Designing a minibinder against a Sphingobium maltose O-acetyltransferase

A tryptophan on a target helix, with a second tryptophan about a turn away, was the most distinctive residue of this site. The target was maltose O-acetyltransferase from Sphingobium, possibly just one domain of it, and the site took in that helix, the N-terminal strand before it and nearby loops. The binder was a 67-residue miniprotein. All structures and binding outcomes here were predicted by computation, and none was measured.

Target sequence: MRLFVTARLDDLYARWTRWRLRAAGGKAGRALRVRGGVPYLAGQLILGEAVRLRNEPVRIRLKTAGSGRIVLGDQVSLNSGVTIFSAASVEIGAFSRIGDHASLFDTSFHAVHEGHAARPRPIRIGRNVWIGRNATILPGVSIGDHSVIAAGAVVFQDVPSRQLWRGNPASFVKHVRAGDDFIRQ

Starting binder sequence: DDDLEDMVFIALLFYLGLLESDKDKKTVIYPYKDKVYEIQLNKKDKTIKIYNFKTKEEVEVDVKLIN

Predicted structure:
């Protein structure tokens, strides 16, 4: 018996991603969109409704180790080359947008001080947060709702809600005007 | 084969994984419900072969991917 099958690549990318998530004990909500290829996935990953993943020109990498977990809220968007690594917890609130090549990791991987073990510290990103291209979010950081992290920023301390932070090390620039229901386009 | 549509879909997912690799071919033994299938993937020929060990039926799939 011989069949001829025509398939849309983006449809296969989303279905492949969902299949891989399920195989590792994770899941994705409805309307998952995956563009430009498939992401690198390892470990238990929970994706909400209408998450968007862009893998061109560089594939997204989402990996957990040990008891680590990654949770993406509804309508979270990850752009090309985003890397997230979790040995504790990385949670990203709904409507947040993570720019190209941004890096979030909740562990240093090695001890900094003699006689101490490296200790993973959870990262928490709020709702409707914009993390700029090439930004780095270090272990233990919380970023409040509606805040903006400028391109190339290195964030090693908590960022309150509705603030713009910039630089390496990142620091406060100004307040951001955003009502509770405002969603960046 | 009542499960053929499912097996074609599963095979397409393996085929997509092959496209993202540096290999040209891959063979997968895949248990599904009360049956076992052999899936032969060929990136160069753009084909999938699905063999059902229970029924001894073979299906060849020619694959066309579009954007």
């Amino acid at each position: 018996m011989r069949l001829f099958v025509t398939a849309r690549l983006d449809d296969l990318y989303a279905r492949w991603t969902r299949w891989r998530l399920r195989a590792a004990g994770g899941k994705a909500g409805r309307a998952l969109r995956v563009r430009g290829g498939v992401p690198y996935l390892a470990g238990q990953l929970i994706l909400g409704e209408a998450v968007r993943l862009r893998n061109e020109p560089v594939r997204i990498r989402l990996k957990t180790a040990g008891s680590g977990r990654i949770v993406l809220g509804d309508q979270v968007s990850l752009n090309s080359g985003v890397t997230i690594f979790s040995a504790a917890s990385v949670e990203i609130g709904a409507f947040s947008r993570i720019g190209d090549h941004a890096s979030l990791f909740d562990t240093s991987f090695h001890a900094v001080h003699e006689g101490h073990a490296a200790r993973p510290r959870p990262i928490r990103i709020g709702r409707n947060v914009w993390i700029g291209r090439n930004a780095t979010i270090l272990p233990g950081v919380s970023i409040g709702d509606h805040s903006v992290i400028a391109a190339g920023a290195v964030v090693f301390q908590d960022v309150p809600s509705r603030q713009l932070w910039r630089g390496n090390p990142a620091s406060f620039v100004k307040h951001v005007r955003a009502g509770d229901d405002f969603i960046r386009q | 084969d009542d499960d053929l549509e499912d097996m074609v879909f599963i095979a397409l997912l393996f085929y997509l994984g092959l496209l993202e690799s540096d290999k040209d071919k891959k063979t997968v033994i895949y248990p599904y419900k009360d049956k076992v299938y052999e899936i032969q993937l060929n990136k160069k020929d753009k084909t999938i072969k699905i063999y059902n060990f229970k029924t001894k039926e073979e299906v060849e799939v020619d694959v066309k991917l579009i954007n």

In the starting model, the binder's fourth strand paired with the target's N-terminal strand through backbone hydrogen bonds running from target M1 to L9. The binder's first helix lay against target L12, Y13, R15, W16 and W19, and also reached M1 and the loop residue V38. Each trial altered the best design so far, called the parent sequence, and was compared with it. Changes always refer to binder residues.

Trial 1 looked at E60D, D62I and L65I, all in the fourth strand, and the prediction was reduced binding. In the parent, E60 and D62 had made backbone hydrogen bonds to the target strand, D62 had also formed a salt bridge with target R2 and packed on F4, and L65 had rested on target A7 and L9. The variant could not be placed on the target with confidence, so its contacts were unknown. Aspartate suits strands less well than glutamate, and isoleucine cannot form a salt bridge, but no single change could be blamed. None was kept.

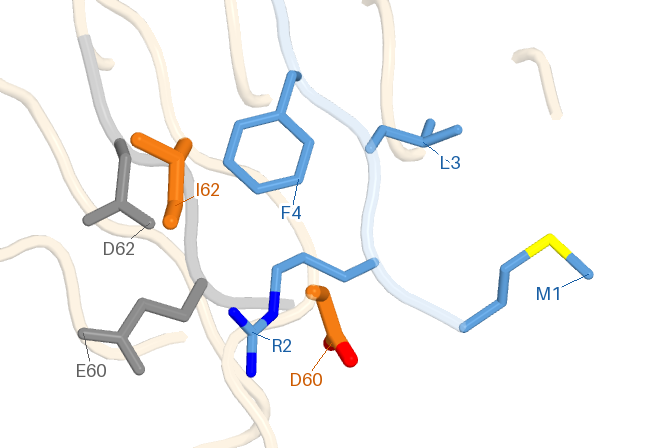
D62I and E60D are shown near target M1, R2, L3 and F4, with old side chains in gray, new ones in orange and target residues in blue. Throughout, dashed lines are the polar contacts of just the one model drawn; the text counts only contacts that most of the models share.

In trial 2, the L16V, V59T and D62Y mutant looked like an improvement in predicted binding. On the binder helix, V16 touched target L12, Y13 and W16, as leucine had. On the strand, T59 likewise kept the packing on target M1 and L3. Y62 preserved the backbone bonds to target L3 and V5 and the contact with F4, while trading the salt bridge to R2 for packing against it. An aromatic ring can lie along an arginine and beside a phenylalanine, which offered a plausible explanation, although the changes were not separated. All three entered the parent sequence.

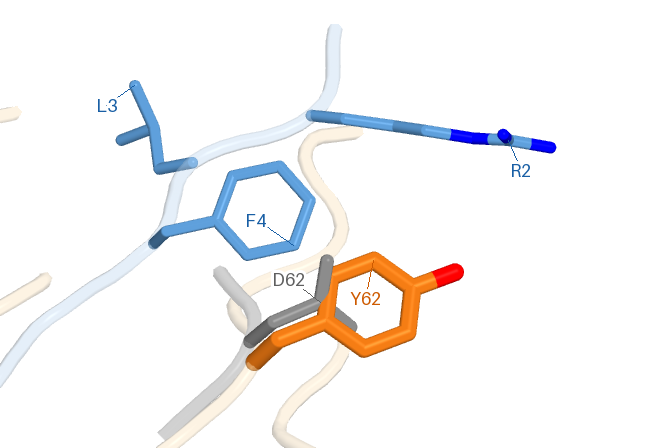
D62Y is shown with target R2, L3 and F4.

With V16L, E60L and I66V in trial 3, the modeled association seemed to deteriorate sharply. The restored leucine at binder position 16 reached only target L12, losing Y13 and W16. L60 kept the backbone bonds to target M1 and L3, and V66 kept those to A7 and L9 along with the packing on T6 and R8. The visible damage was therefore at the helix, though leucine had reached all of those helix partners in the starting design, so its fit may have depended on context. The parent stayed as it was.

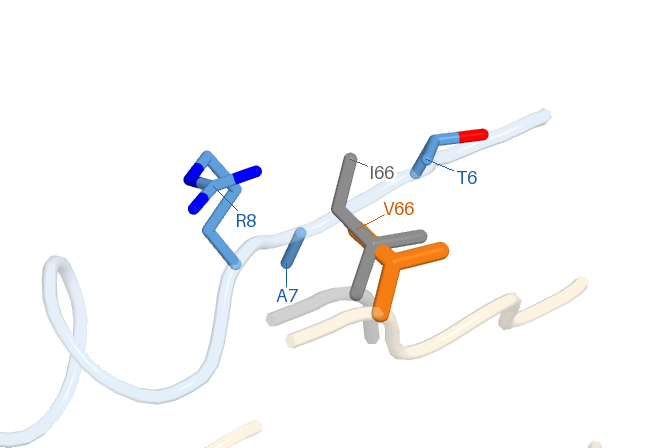
I66V is shown with target T6, A7 and R8.

In trial 4, V8A and L12E rendered the binder much less potent in the prediction. Both sat on the binder helix, where V8 had only grazed target L3 and V5, and binder L12 had grazed target V5 and L12. No reliable bound model emerged for the variant. Shrinking one nonpolar side chain and charging another may have disturbed the hydrophobic seam between the proteins, or the binder's own core. Both changes were discarded.

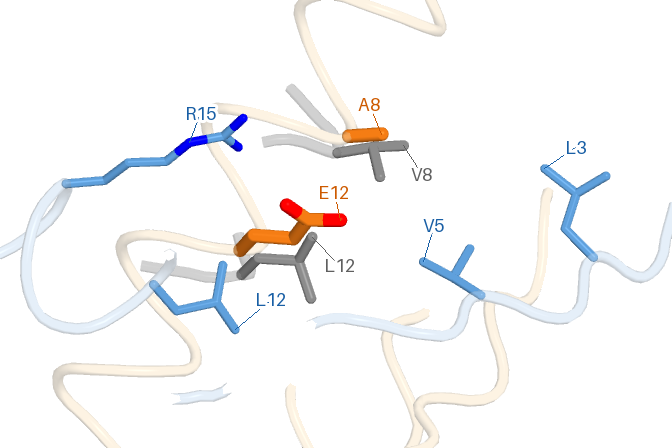
L12E and V8A are shown with target L3, V5, L12 and R15.

Trial 5 examined K64N, and the predicted call was no real effect on binding. Lysine at this strand position had contributed backbone hydrogen bonds to target V5 and A7. Asparagine retained them, and it also packed on target T6 and hydrogen bonded to it. A short amide is a reasonable neighbor for a threonine, but an exposed hydrogen bond competes with water and may add little. The parent kept its lysine.

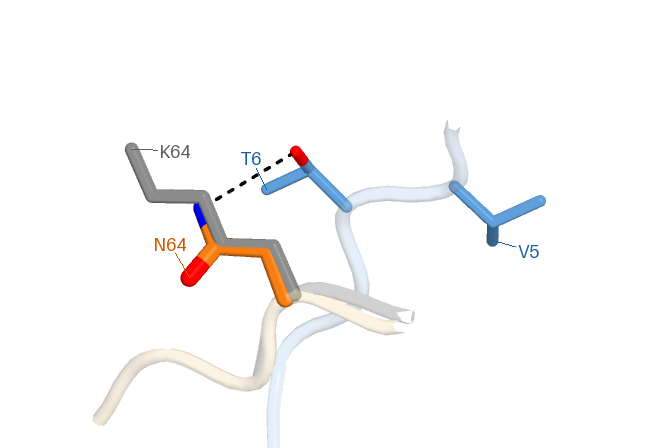
K64N is shown with target V5 and T6.

The T59W mutant of trial 6 looked like a wash for predicted binding. Threonine had packed on target M1 and L3, whereas tryptophan touched only M1, and binder L4 picked up a contact with target L3. This end of the strand apparently had room for a large ring without rewarding it. T59 was retained.

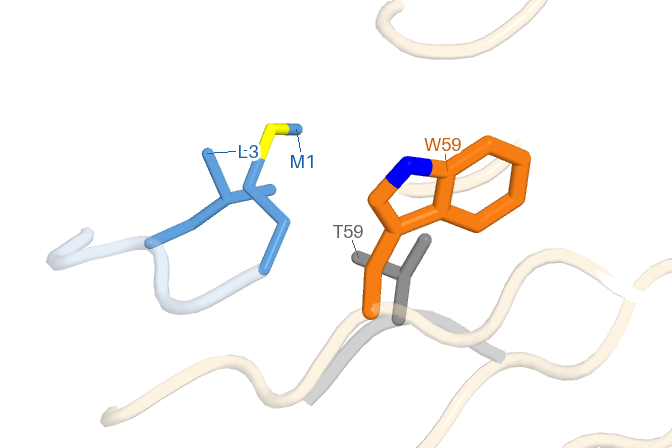
T59W is shown with target M1 and L3.

With V63N in trial 7, the computed association seemed to weaken greatly. V63, in the middle of the pairing strand, had made only glancing contact with target V5, and the asparagine variant had no dependable docked arrangement. So slight a contact did not explain the loss. Valine favors strand geometry and tolerates burial far better than asparagine, so it may have been holding the binder strand in shape. The change was dropped.

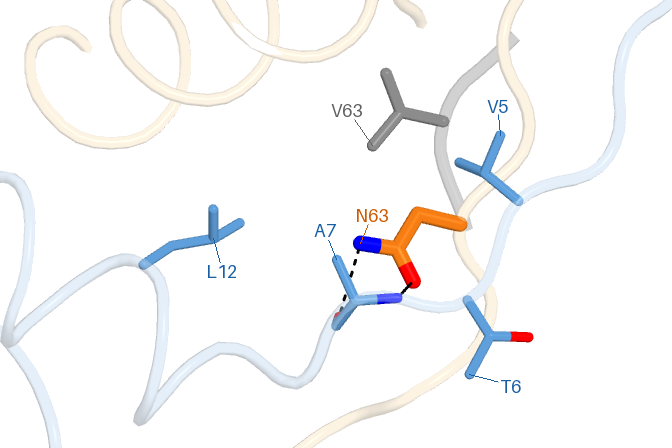
V63N is shown with target V5, T6, A7 and L12.

In trial 8, I66V alone left the binder about equally potent in the prediction. Like isoleucine, valine packed on target T6 and R8 and made backbone bonds to A7 and L9. Both side chains are nonpolar and branched at the beta carbon, and the extra carbon of isoleucine seemed dispensable. The parent kept I66.

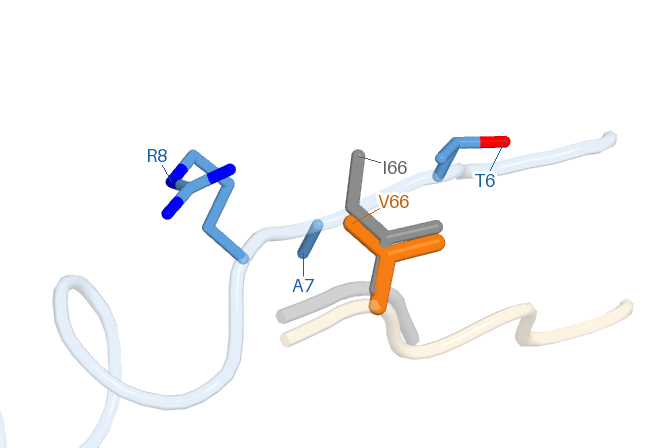
I66V is shown with target T6, A7 and R8.

Trial 9 looked at E20Q, which was predicted to enhance binding. In the parent, this glutamate on the binder helix had packed on target loop residues G37 and V38 and formed a salt bridge with target R59. Glutamine packed on all of them, hydrogen bonded to the backbone of V38, and used its own backbone to bond to R59. An amide can donate a hydrogen bond, which a carboxylate cannot, and it costs less to remove from water. Those advantages may have outweighed the lost salt bridge. E20Q joined the parent sequence.

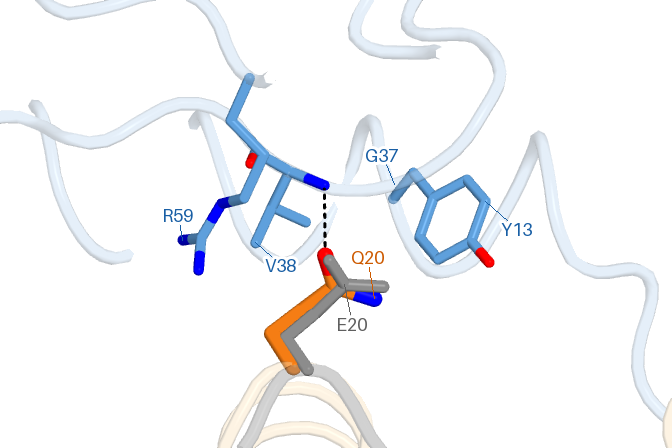
E20Q is shown with target Y13, G37, V38 and R59.

In trial 10, the F9L and K64N mutant looked like a step forward for predicted binding. Binder F9 had packed on target R15, which the smaller leucine only brushed. N64 again added packing and a hydrogen bond at target T6. Elsewhere, binder L65 gained contact with target A7, and Q20 lost touch with G37. Because K64N alone had been neutral in an earlier parent, F9L or the combination may have been responsible, but the contacts did not settle this. Both changes were carried forward.

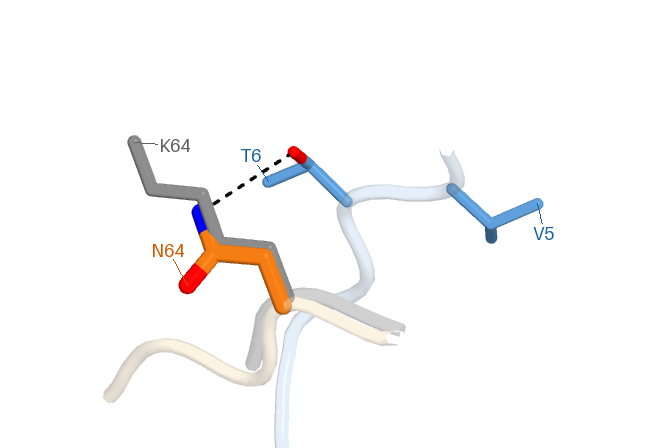
K64N is shown beside target V5 and T6.

With E60T in trial 11, the modeled association seemed to hold. Threonine made the same backbone hydrogen bonds to target M1 and L3 as glutamate had. Since this position worked through its main chain, another side chain comfortable in a strand could apparently serve. E60 remained in the parent.

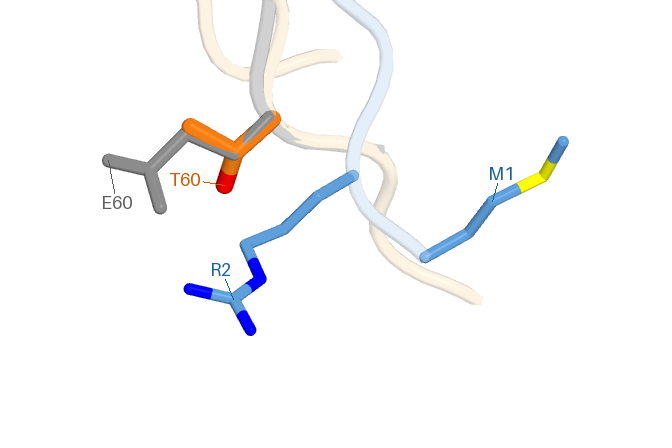
E60T is shown with target M1 and R2.

In trial 12, L65S made the binder far less potent by prediction. Leucine had packed on target A7 and L9, where the target strand gave way to helix. Serine kept only the contact with L9, and the return of binder Q20 to target G37 did not compensate. A small hydroxyl side chain probably left this nonpolar corner poorly filled. L65 was kept.

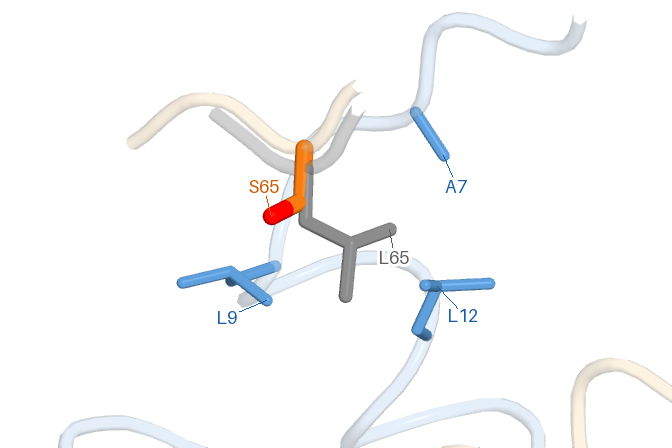
L65S is shown with target A7, L9 and L12.

Trial 13 examined L13G, and the prediction was greatly reduced binding. Binder L13 had packed against target R15, W16 and W19, while glycine scarcely reached W16. Binder V16 also lost its contact with target W16, although F14 gained one and Q20 touched target G37. Removing the side chain probably uncovered the tryptophans, and glycine may have loosened the binder helix as well. The change was rejected.

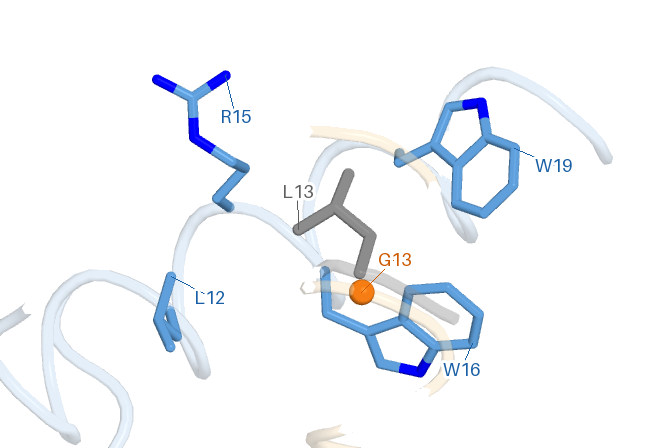
L13G is shown with target L12, R15, W16 and W19.

The Y62H and L65D mutant of trial 14 looked like a long step backward for predicted binding. H62 kept the backbone bonds and the contact with target F4 but no longer packed on R2. D65 made a backbone bond to target A7 but gave up the packing on A7 and L9. Binder L4 lost target M1, and N64 lost its hydrogen bond to T6. A new salt bridge from binder E60 to target R2, and packing of binder L9 on target R15, did not make up for this. The serine result made a charge at position 65 a likely cause, though histidine could have contributed. Neither change was kept.

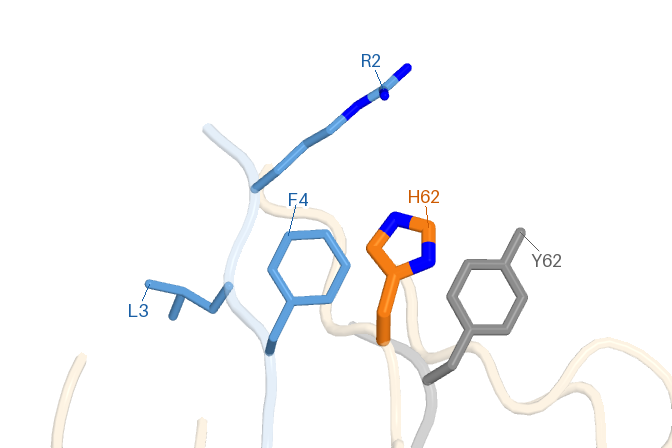
Y62H is shown with target R2, L3 and F4.

With E60L and I66V in trial 15, the computed association seemed essentially unchanged. L60 kept the backbone bonds to target M1 and L3, and V66 reproduced the packing and backbone bonds of isoleucine. The tolerance of this pair pointed to V16L as the likely cause of the loss in trial 3, with the caution that the parent had since changed. The pair was not adopted.

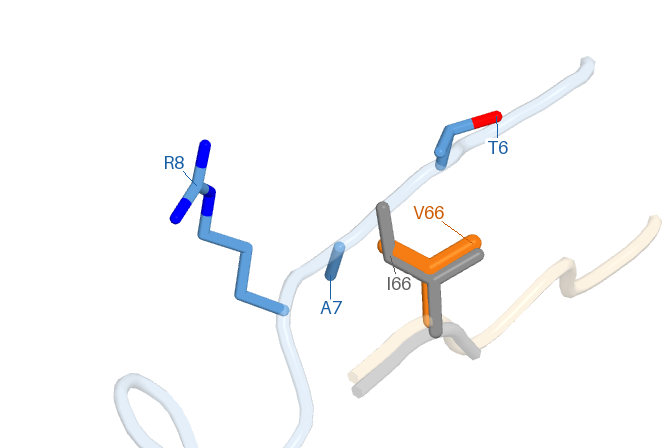
I66V is shown beside target T6, A7 and R8.

The best design overall came from trial 10 and carried F9L, L16V, E20Q, V59T, D62Y and K64N. It was predicted to bind far better than the starting design, and its interface was modeled with confidence.

Final binder sequence: DDDLEDMVLIALLFYVGLLQSDKDKKTVIYPYKDKVYEIQLNKKDKTIKIYNFKTKEETEVYVNLIN

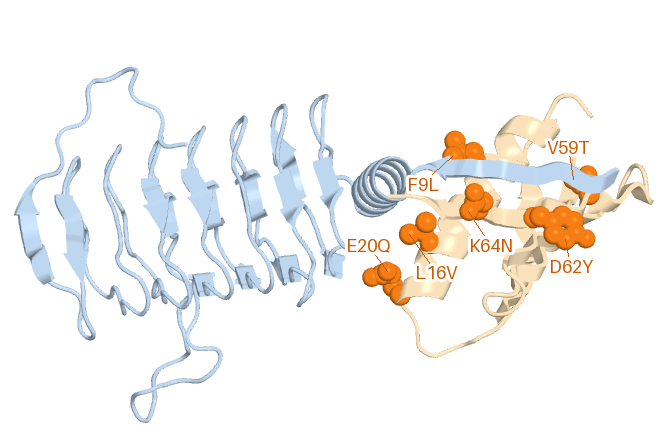
The whole final complex is shown with the target in pale blue, the binder in pale orange and the side chains that differ from the start as orange spheres.

The predictions favored a binder that paired a strand with target M1 through L9 and laid a nonpolar helix face on the tryptophans. On the binder strand, they favored valine at 63 and leucine at 65, with nonpolar V61 against target L3 and V5. Tyrosine at 62, across target R2 and F4, and asparagine at 64, beside T6, belonged to improved combinations but were not shown to help alone. Positions 59, 60 and 66 tolerated some variety, with 66 accepting either isoleucine or valine.

On the binder helix, the predictions favored leucine at 13 against target R15, W16 and W19, probably the compact valine at 16, and neutral glutamine over glutamate at 20 beside target V38. Leucine served at 9, and the nonpolar pair at 8 and 12 was best left intact. The things to avoid were glycine at 13, polar or charged side chains at 63 and 65, and the assumption that a lightly touching residue was free to change.